# Reading an interface: swaps in a minibinder against a GreA/GreB N-terminal domain protein

The target is a bacterial transcription elongation factor GreA/GreB N-terminal domain-containing protein.

Target sequence: MREIQTKAQKLRDLKKRLKELEEVKLKEALAKYGQAYQESTSNWNENAAWELADEEVSVLRAMITGIKTEIKNLKHPPSPAPTNDPPSGENSK

Starting binder sequence: SSEEMQAVLDFIEEHVRKVVKSGDRKRLRDALHFAQVVHELLGIEAKTERDKRIIREIGENIERLERALAN

The two are predicted to dock like this:
């Protein structure tokens, strides 16, 4: 049964997603990026494929950075965090 | 992975050498962008001192490209 996310479950899901992005998706995207670049150095019109692969890598990098930031904020809320971090009281200061 | 990072460095070293020798400014700019992206992303993955050395060597090739473009 999928429950409503708790902080611990959200951290677990984020870490799982980060691992998949870094270990699988990014490596696959880099391989495609390198291949597309190599082909663009040999052929006319290969720049479009490389530019598309470049955008894919850029999106993945942004996703990874965002997930790392979200994990950091969940583990180490900005000070001064209220006690019992369930409220969103830190949005003020 | 260190082996994969080394393979990327080997490609970049050979490719940069060819592109600089060619003097083709469009290829120099494309190679620079490629090397910068790869440098940044492999930097995320770098863990060992060998990995960090490989990343530093990619950075040196970026500097070679930048100097070639500045002329």
């Amino acid at each position: 049964m999928r429950e409503i996310q708790t902080k611990a479950q959200k951290l677990r899901d984020l870490k799982k997603r980060l691992k998949e992005l870094e270990e699988v998706k990014l490596k696959e995207a880099l391989a495609k990026y390198g291949q597309a670049y190599q082909e663009s150095t040999s052929n006319w019109n290969e720049n479009a494929a490389w530019e598309l692969a470049d955008e894919e890598v850029s999106v993945l990098r942004a996703m990874i950075t965002g997930i790392k930031t979200e994990i950091k904020n969940l583990k180490h809320p900005p000070s001064p965090a209220p006690t019992n971090d369930p409220p969103s009281g830190e949005n003020s200061k | 992975s260190s082996e994969e990072m080394q393979a990327v460095l080997d490609f970049i070293e050979e490719h940069v050498r060819k592109v600089v020798k060619s003097g083709d400014r469009k290829r120099l700019r494309d190679a620079l962008h490629f090397a910068q992206v790869v440098h940044e992303l492999l930097g995320i993955e770098a863990k060992t001192e060998r990995d960090k050395r490989i990343i530093r060597e990619i950075g040196e090739n970026i500097e070679r490209l930048e100097r070639a473009l500045a002329n």

Every structure and every binding effect described here is inferred by computation, not observed in an experiment.

## 1. H15N

Up, down, or flat: how does H15N, a swap in the binder's first helix, affect binding to the target?

Result: Down. Binding is predicted to be weaker, so the starting design remains the best design so far. His15 hydrogen-bonds to the target's Tyr37 and also lies against Tyr37 and Thr41. The model cannot place Asn15 reliably, so its contacts are unknown. A likely reason is that asparagine is smaller and lacks the aromatic ring that histidine offers Tyr37.

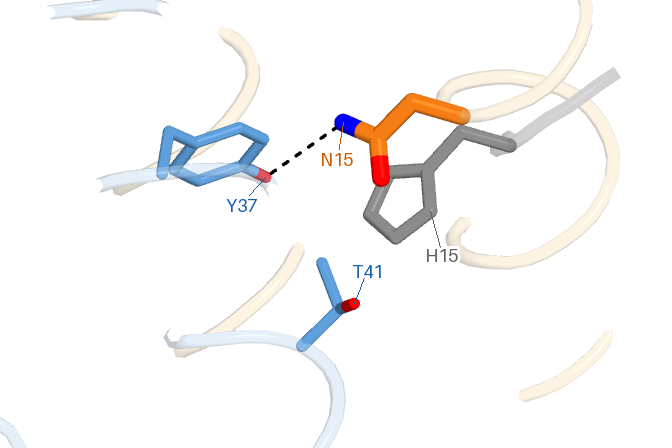
Close-up of H15N, with the old side chain in gray, the new one in orange, and the target's Tyr37 and Thr41 in blue. The close-ups each come from a single predicted structure, whose polar contacts are dashed; only those that persist from model to model count as bonds in the text.

## 2. E40R

Could I trouble you to assess whether E40R, in the binder's second helix, makes a better or a worse binder?

Result: A worse binder, by prediction; the swap is dropped. Glu40 forms a salt bridge with the target's Arg61 and touches the rest of that side chain. No dependable position emerges for the new arginine. The probable cause is charge: Arg40 would bring a positive group to a positive partner, replacing attraction with repulsion.

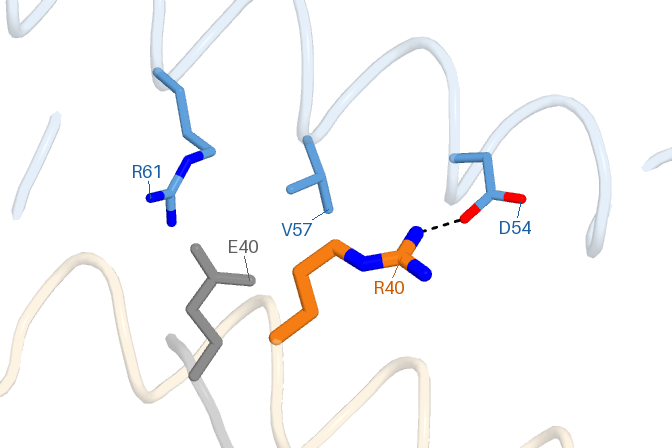
Close-up of E40R with the target's Asp54, Val57 and Arg61.

## 3. A31E

Statement: A31E, in the binder's second helix, would impair recognition of the target. True?

Result: True; recognition is predicted to be impaired, and Ala31 stays. In the starting design, the backbone of Ala31 hydrogen-bonds to the target's Tyr37. The modelled pose of Glu31 is too uncertain to show whether that bond survives. Glutamate is much larger than alanine and carries a charge, and either feature may be unwelcome in a spot filled by such a small residue.

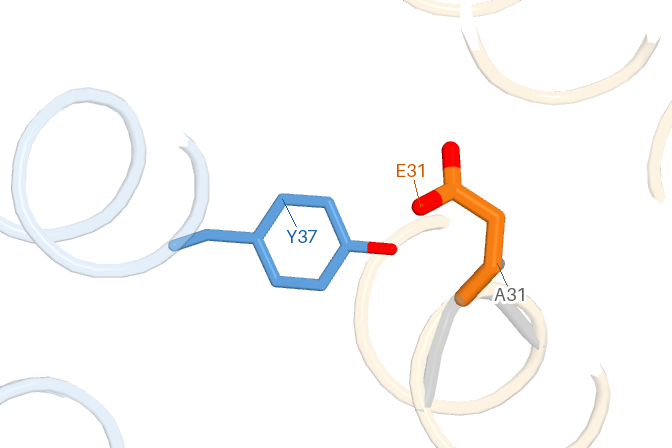
Close-up of A31E, the variant laid onto the earlier design's pose, with the target's Tyr37.

## 4. V37K

Does binding go up, down, or stay flat when V37K is made in the binder's second helix?

Result: Down, according to the prediction, so valine is kept. The binder's Val37 rests against the target's Tyr33, a nonpolar side chain meeting an aromatic one. Where Lys37 would settle is unclear. The loss plausibly comes from exchanging a compact, nonpolar group for a long, charged one beside that tyrosine.

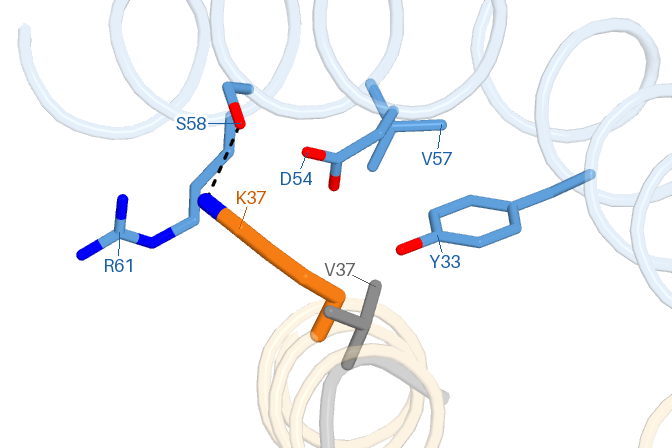
Close-up of V37K with the target's Tyr33, Asp54, Val57, Ser58 and Arg61.

## 5. R27A, F34Y, L41Y

Three swaps arrive together, all in the binder's second helix: R27A, F34Y and L41Y. Could you judge whether they give a better or a worse binder?

Result: A worse one, as modelled, and none of the three is carried forward. Before the swaps, the side chain of Arg27 hydrogen-bonds to the target's backbone at Thr41. Phe34 meets the target's Tyr33, Gly34 and Tyr37, while Leu41 reaches Leu26, Leu30, Val57 and Arg61. None of the replacements has a trustworthy placement. Alanine cannot make the side-chain hydrogen bond of Arg27, which may contribute, but this round cannot divide the blame among the three.

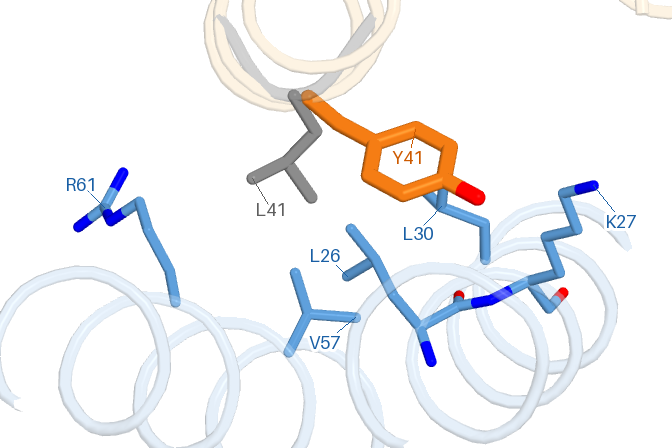
Close-up of L41Y, the variant laid onto the earlier design's pose, with the target's Leu26, Lys27, Leu30, Val57 and Arg61.

## 6. E45L

Statement: E45L, near the end of the binder's second helix, would impair recognition of the target. True?

Result: Not true; recognition is predicted to improve by a large margin. E45L is carried forward, and the design bearing it becomes the best design so far. Glu45 makes only faint contact with the target's Glu22 and Leu26. Leu45 settles more firmly against Leu26 and Lys27. The gain probably reflects the removal of a negative charge near the target's own Glu22, together with a nonpolar match to Leu26.

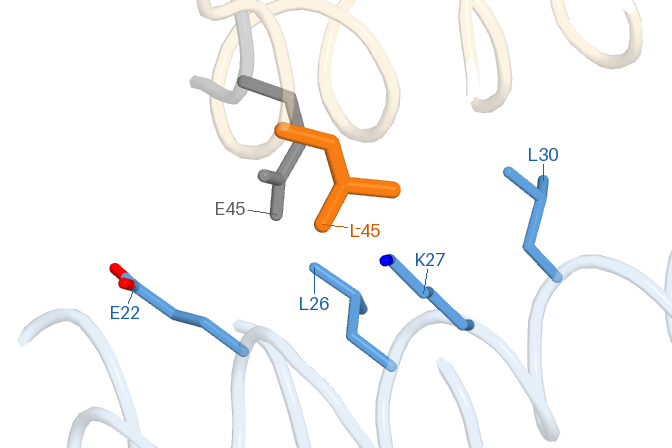
Close-up of E45L with the target's Glu22, Leu26, Lys27 and Leu30.

## 7. L42V

With Leu45 now in place, how does L42V, in the same helix, affect binding: up, down, or flat?

Result: Down, the prediction says, so Leu42 stays. Leu42 touches the target's Leu30, whereas Val42 keeps no lasting contact with the target. Both side chains are nonpolar, so size is the likely difference: valine is shorter and seems to give up the contact with Leu30.

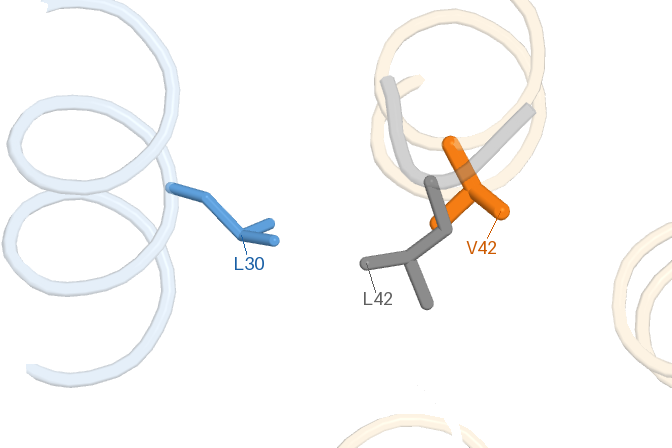
Close-up of L42V with the target's Leu30.

## 8. A31M

Could I ask you to assess whether A31M, at a position already tried with glutamate, turns the best design so far into a better or a worse binder?

Result: A much worse binder, by prediction, and alanine is retained. In this design Ala31 only grazes the target's Tyr37. The model does not settle on a position for Met31. Methionine is uncharged, so charge alone cannot explain the poor results here. Bulk is the feature it shares with glutamate, and the more likely problem.

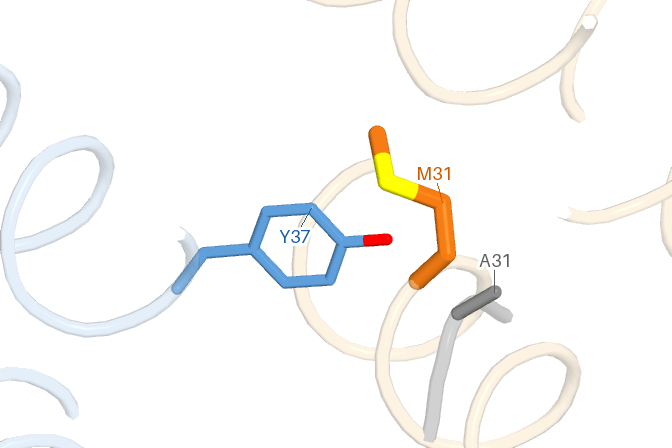
Close-up of A31M with the target's Tyr37.

## 9. V38M

Statement: V38M, in the binder's second helix, would impair recognition of the target. True?

Result: Not true; recognition is expected to improve. V38M is carried forward alongside E45L, and together they define the best design so far. Val38 sits against the target's Tyr33. Met38 has lighter contacts, spread over Leu30, Tyr33 and Gly34. Methionine's longer nonpolar side chain may suit this stretch, but such light contacts do not really explain the gain.

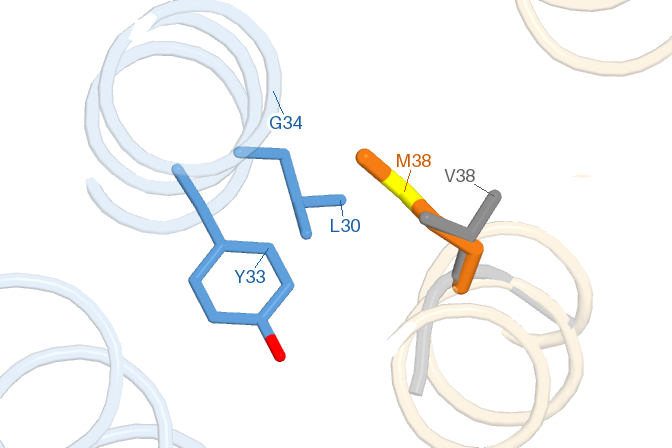
Close-up of V38M with the target's Leu30, Tyr33 and Gly34.

## 10. A31F

Up, down, or flat: what does A31F, in the binder's second helix, do to binding?

Result: Down, and by a large predicted margin; Ala31 stays. Phe31 makes fuller contact with the target's Tyr37 than alanine does, while the binder's Arg27 loses its contact with the target's Trp44. An aromatic pair might look attractive, yet the design suffers. As with glutamate and methionine, the likeliest reason is that the side chain is too large for this position.

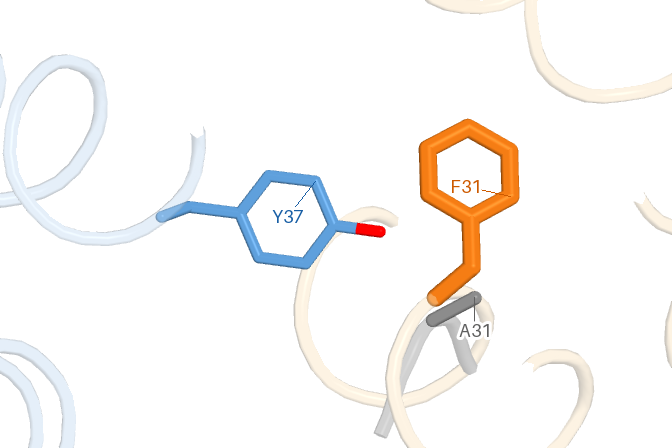
Close-up of A31F with the target's Tyr37.

## 11. L41I

Would you say that L41I, in the binder's second helix, produces a better or a worse binder?

Result: A worse binder, as computed, and leucine is kept. Ile41 touches the same target residues as Leu41: Leu26, Leu30, Val57 and Arg61. The backbone of Ala31 even gains a hydrogen bond to the target's Tyr37. Elsewhere, though, the binder's His33 loses its packing against Asp54, Ile44 its contact with Leu26, and Leu45 its contact with Lys27. These scattered losses may outweigh the gain, although nothing at position 41 itself accounts for the result.

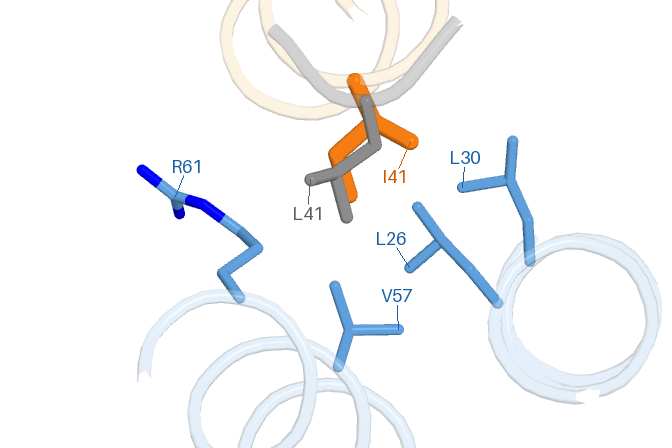
Close-up of L41I with the target's Leu26, Leu30, Val57 and Arg61.

## 12. D30V

Statement: D30V, in the binder's second helix, would impair recognition of the target. True?

Result: True; recognition is predicted to be impaired, so Asp30 remains. Both the aspartate and the valine rest against the target's Trp50. The swap removes a negative charge, but the listed contacts do not show why that should matter, and the cause stays open.

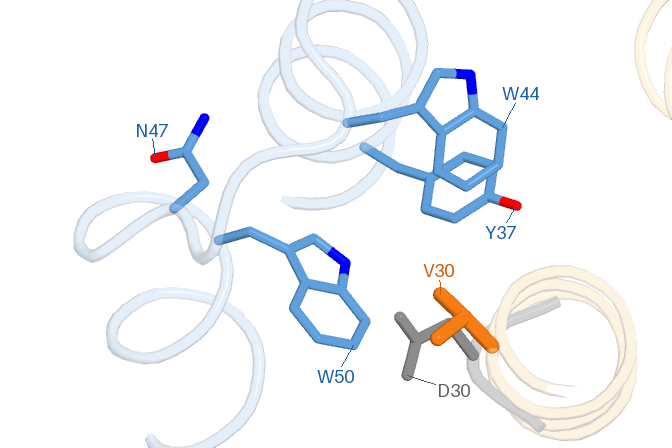
Close-up of D30V with the target's Tyr37, Trp44, Asn47 and Trp50.

## 13. M38Y

How does M38Y, a swap at the methionine brought in earlier, affect binding: up, down, or flat?

Result: Down, by prediction, and Met38 stays. Met38 touches the target's Leu30, Tyr33 and Gly34 only lightly. Tyr38 meets all three more closely, and its side chain adds hydrogen bonds to the target's backbone at Leu30 and Gly34. On contacts alone this should look stronger, so they do not explain the drop. It is a useful warning that more contacts need not mean better predicted binding.

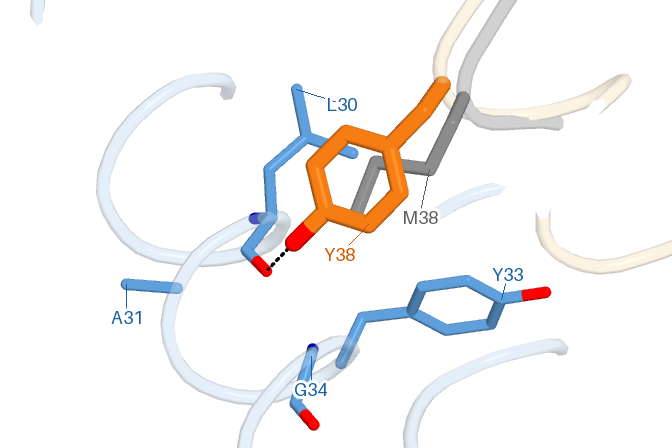
Close-up of M38Y with the target's Leu30, Ala31, Tyr33 and Gly34.

## 14. F11W, H15Y, H33Q

Three swaps come together: F11W and H15Y in the binder's first helix, and H33Q in its second. Could I trouble you to say whether the binder becomes better or worse?

Result: Much worse, the model predicts, and all three are dropped. Phe11 lies against the target's Tyr37 and Gln38. His15 hydrogen-bonds to Tyr37 and touches Tyr37, Thr41 and Trp44. His33 hydrogen-bonds to Asp54 and contacts both Asp54 and Trp50. No replacement is placed with confidence. The round disturbs three contacting residues at once, so the damage cannot be assigned to any one of them.

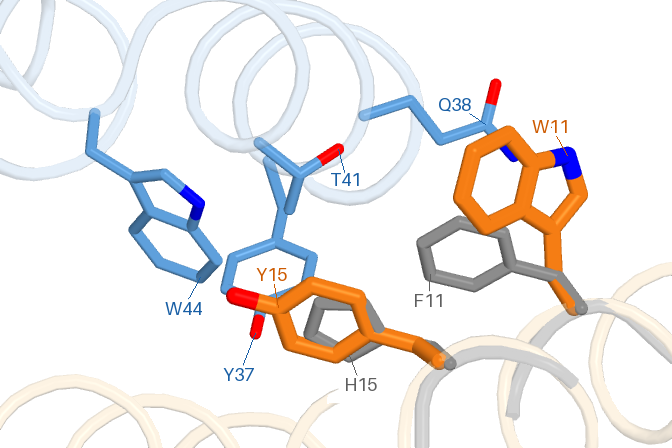
Close-up of F11W and H15Y, the variant laid onto the earlier design's pose, with the target's Tyr37, Gln38, Thr41 and Trp44.

## 15. F34Y

Statement: F34Y, now tested alone in the binder's second helix, would impair recognition of the target. True?

Result: Not true; recognition is predicted to hold about steady. With no gain to bank, Phe34 is kept. Phe34 touches the target's Tyr33, Gly34 and Tyr37, and Tyr34 keeps the two tyrosines but not the glycine. The preserved aromatic ring probably explains the small effect. It also hints that F34Y was not the main trouble in the earlier triple swap, though that was made in a different background.

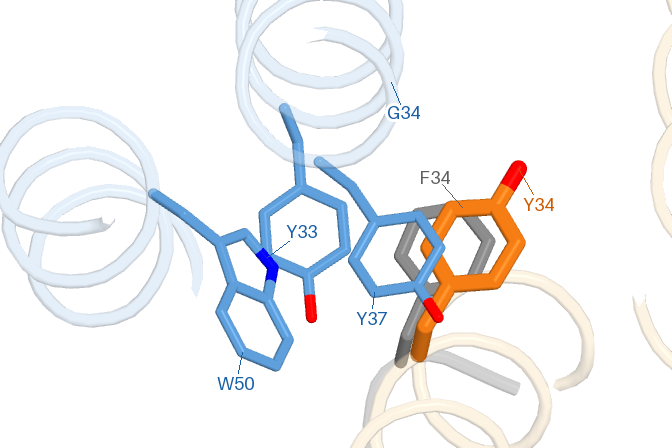
Close-up of F34Y with the target's Tyr33, Gly34, Tyr37 and Trp50.

## 16. A7G, E13Q, L41S

A7G and E13Q in the binder's first helix are combined with L41S in its second. Does binding go up, down, or stay flat?

Result: Up, by prediction. All three swaps are carried forward, joining E45L and V38M in the best design so far. Positions 7 and 13 have no lasting target contact before or after. Leu41 touches the target's Leu26, Leu30, Val57 and Arg61, while Ser41 keeps only Leu30. Meanwhile, the binder's Ile44 gains contact with Arg61. The smaller serine may leave room for that, but the three swaps are never separated, so none can claim the improvement.

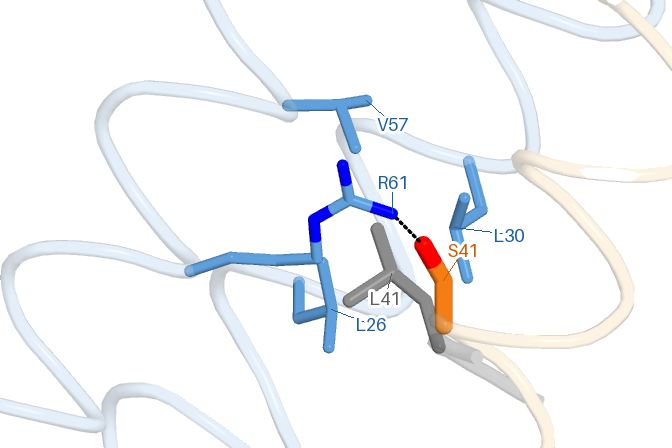
Close-up of L41S with the target's Leu26, Leu30, Val57 and Arg61.

## 17. D30V, M38I, E40P

D30V, M38I and E40P are made together in the binder's second helix. Is the outcome a better or a worse binder?

Result: A far worse binder, as predicted, and none of the three is kept. Val30 still meets the target's Trp50 and adds Tyr37, and Ile38 rests on Tyr33. Pro40 touches Arg61 but cannot form the salt bridge that Glu40 makes with it. The binder's Phe34 also loses Gly34, and Ile44 loses Arg61. Losing the charge pair and placing a helix-disrupting proline are plausible causes, but the swaps' separate shares are unknown.

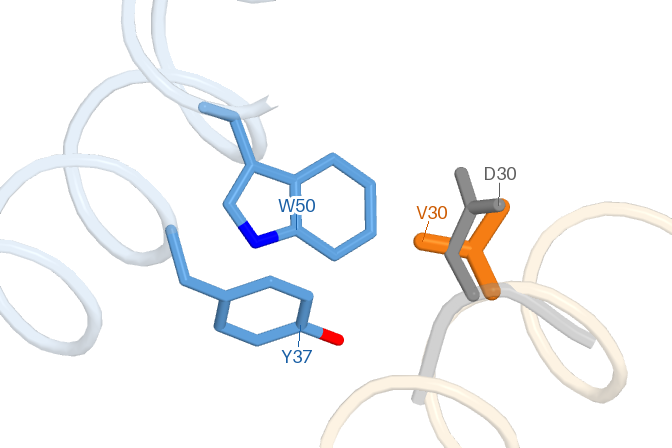
Close-up of D30V with the target's Tyr37 and Trp50.

## 18. F34I

Statement: F34I, in the binder's second helix, would impair recognition of the target. True?

Result: True; recognition is predicted to be badly impaired, and Phe34 stays. Phe34 contacts the target's Tyr33, Gly34 and Tyr37, while Ile34 has no reliable modelled position. Isoleucine is nonpolar too, so greasiness alone is not enough. Since tyrosine was tolerated here, the missing aromatic ring is the likely reason.

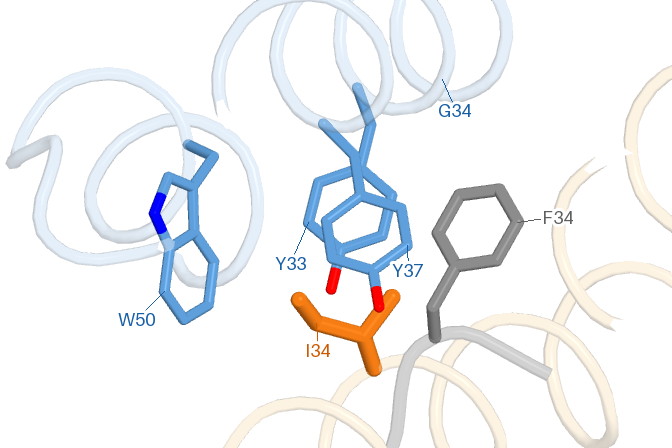
Close-up of F34I with the target's Tyr33, Gly34, Tyr37 and Trp50.

## 19. F11V

Up, down, or flat: how does F11V, in the binder's first helix, affect binding?

Result: Down, the prediction says, and Phe11 is retained. Phe11 touches the target's Tyr37 and Gln38, but Val11 reaches only Gln38. The smaller side chain, without a ring, probably gives up the contact with Tyr37.

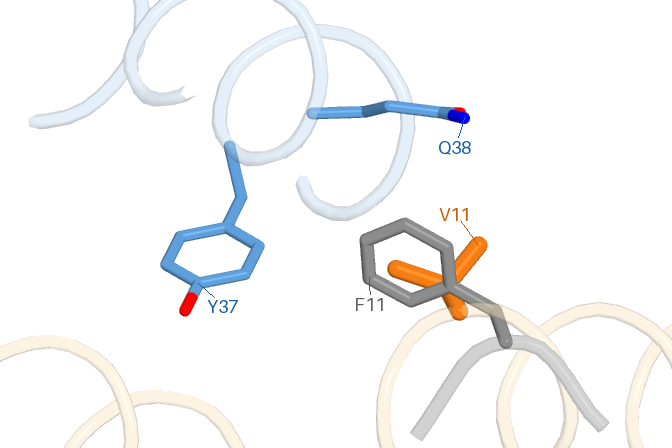
Close-up of F11V with the target's Tyr37 and Gln38.

## The final design and what this target wants

The overall best is the design from round 16, which carries A7G, E13Q, V38M, L41S and E45L. It is predicted to bind far better than the starting design.

Final binder sequence: SSEEMQGVLDFIQEHVRKVVKSGDRKRLRDALHFAQVMHESLGILAKTERDKRIIREIGENIERLERALAN

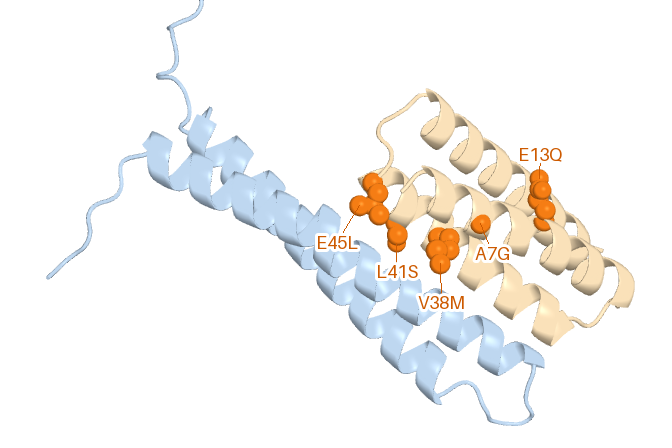
The whole final complex, with the target in pale blue, the binder in pale orange, and the side chains that differ from the start as orange spheres.

The predictions favor a binder that lays two helices against the target's helical surface and meets each patch with matching chemistry. Around the target's Tyr33 and Tyr37, they favor an aromatic ring at position 34, where phenylalanine and tyrosine score alike and isoleucine fails. Phenylalanine at 11 and histidine at 15 also serve Tyr37 better than the smaller residues tried alone. Position 31 should stay small, since glutamate, methionine and phenylalanine all do worse than alanine. Position 37 favors valine over lysine.

Near the target's Leu26 and Leu30, leucine suits positions 45 and 42. The clearest single gain comes from replacing glutamate with leucine at 45. Methionine is the best residue tried at 38, for reasons the contacts leave unclear. At 41, isoleucine does worse than leucine, while serine appears only in a winning combination, so its own value is uncertain.

Charge matters at the edges. Glutamate at 40 pairs with the target's Arg61, and arginine there is disfavored; proline fails too, though only in company. Aspartate at 30 is preferred to valine beside Trp50, without a clear reason. His33 bonds to Asp54, but its replacement was tested only alongside other swaps. What to avoid, then, is bulk at 31, like charges facing each other, and the loss of aromatic rings near the target's tyrosines. Nor should added contacts be trusted on their own, as tyrosine at 38 shows.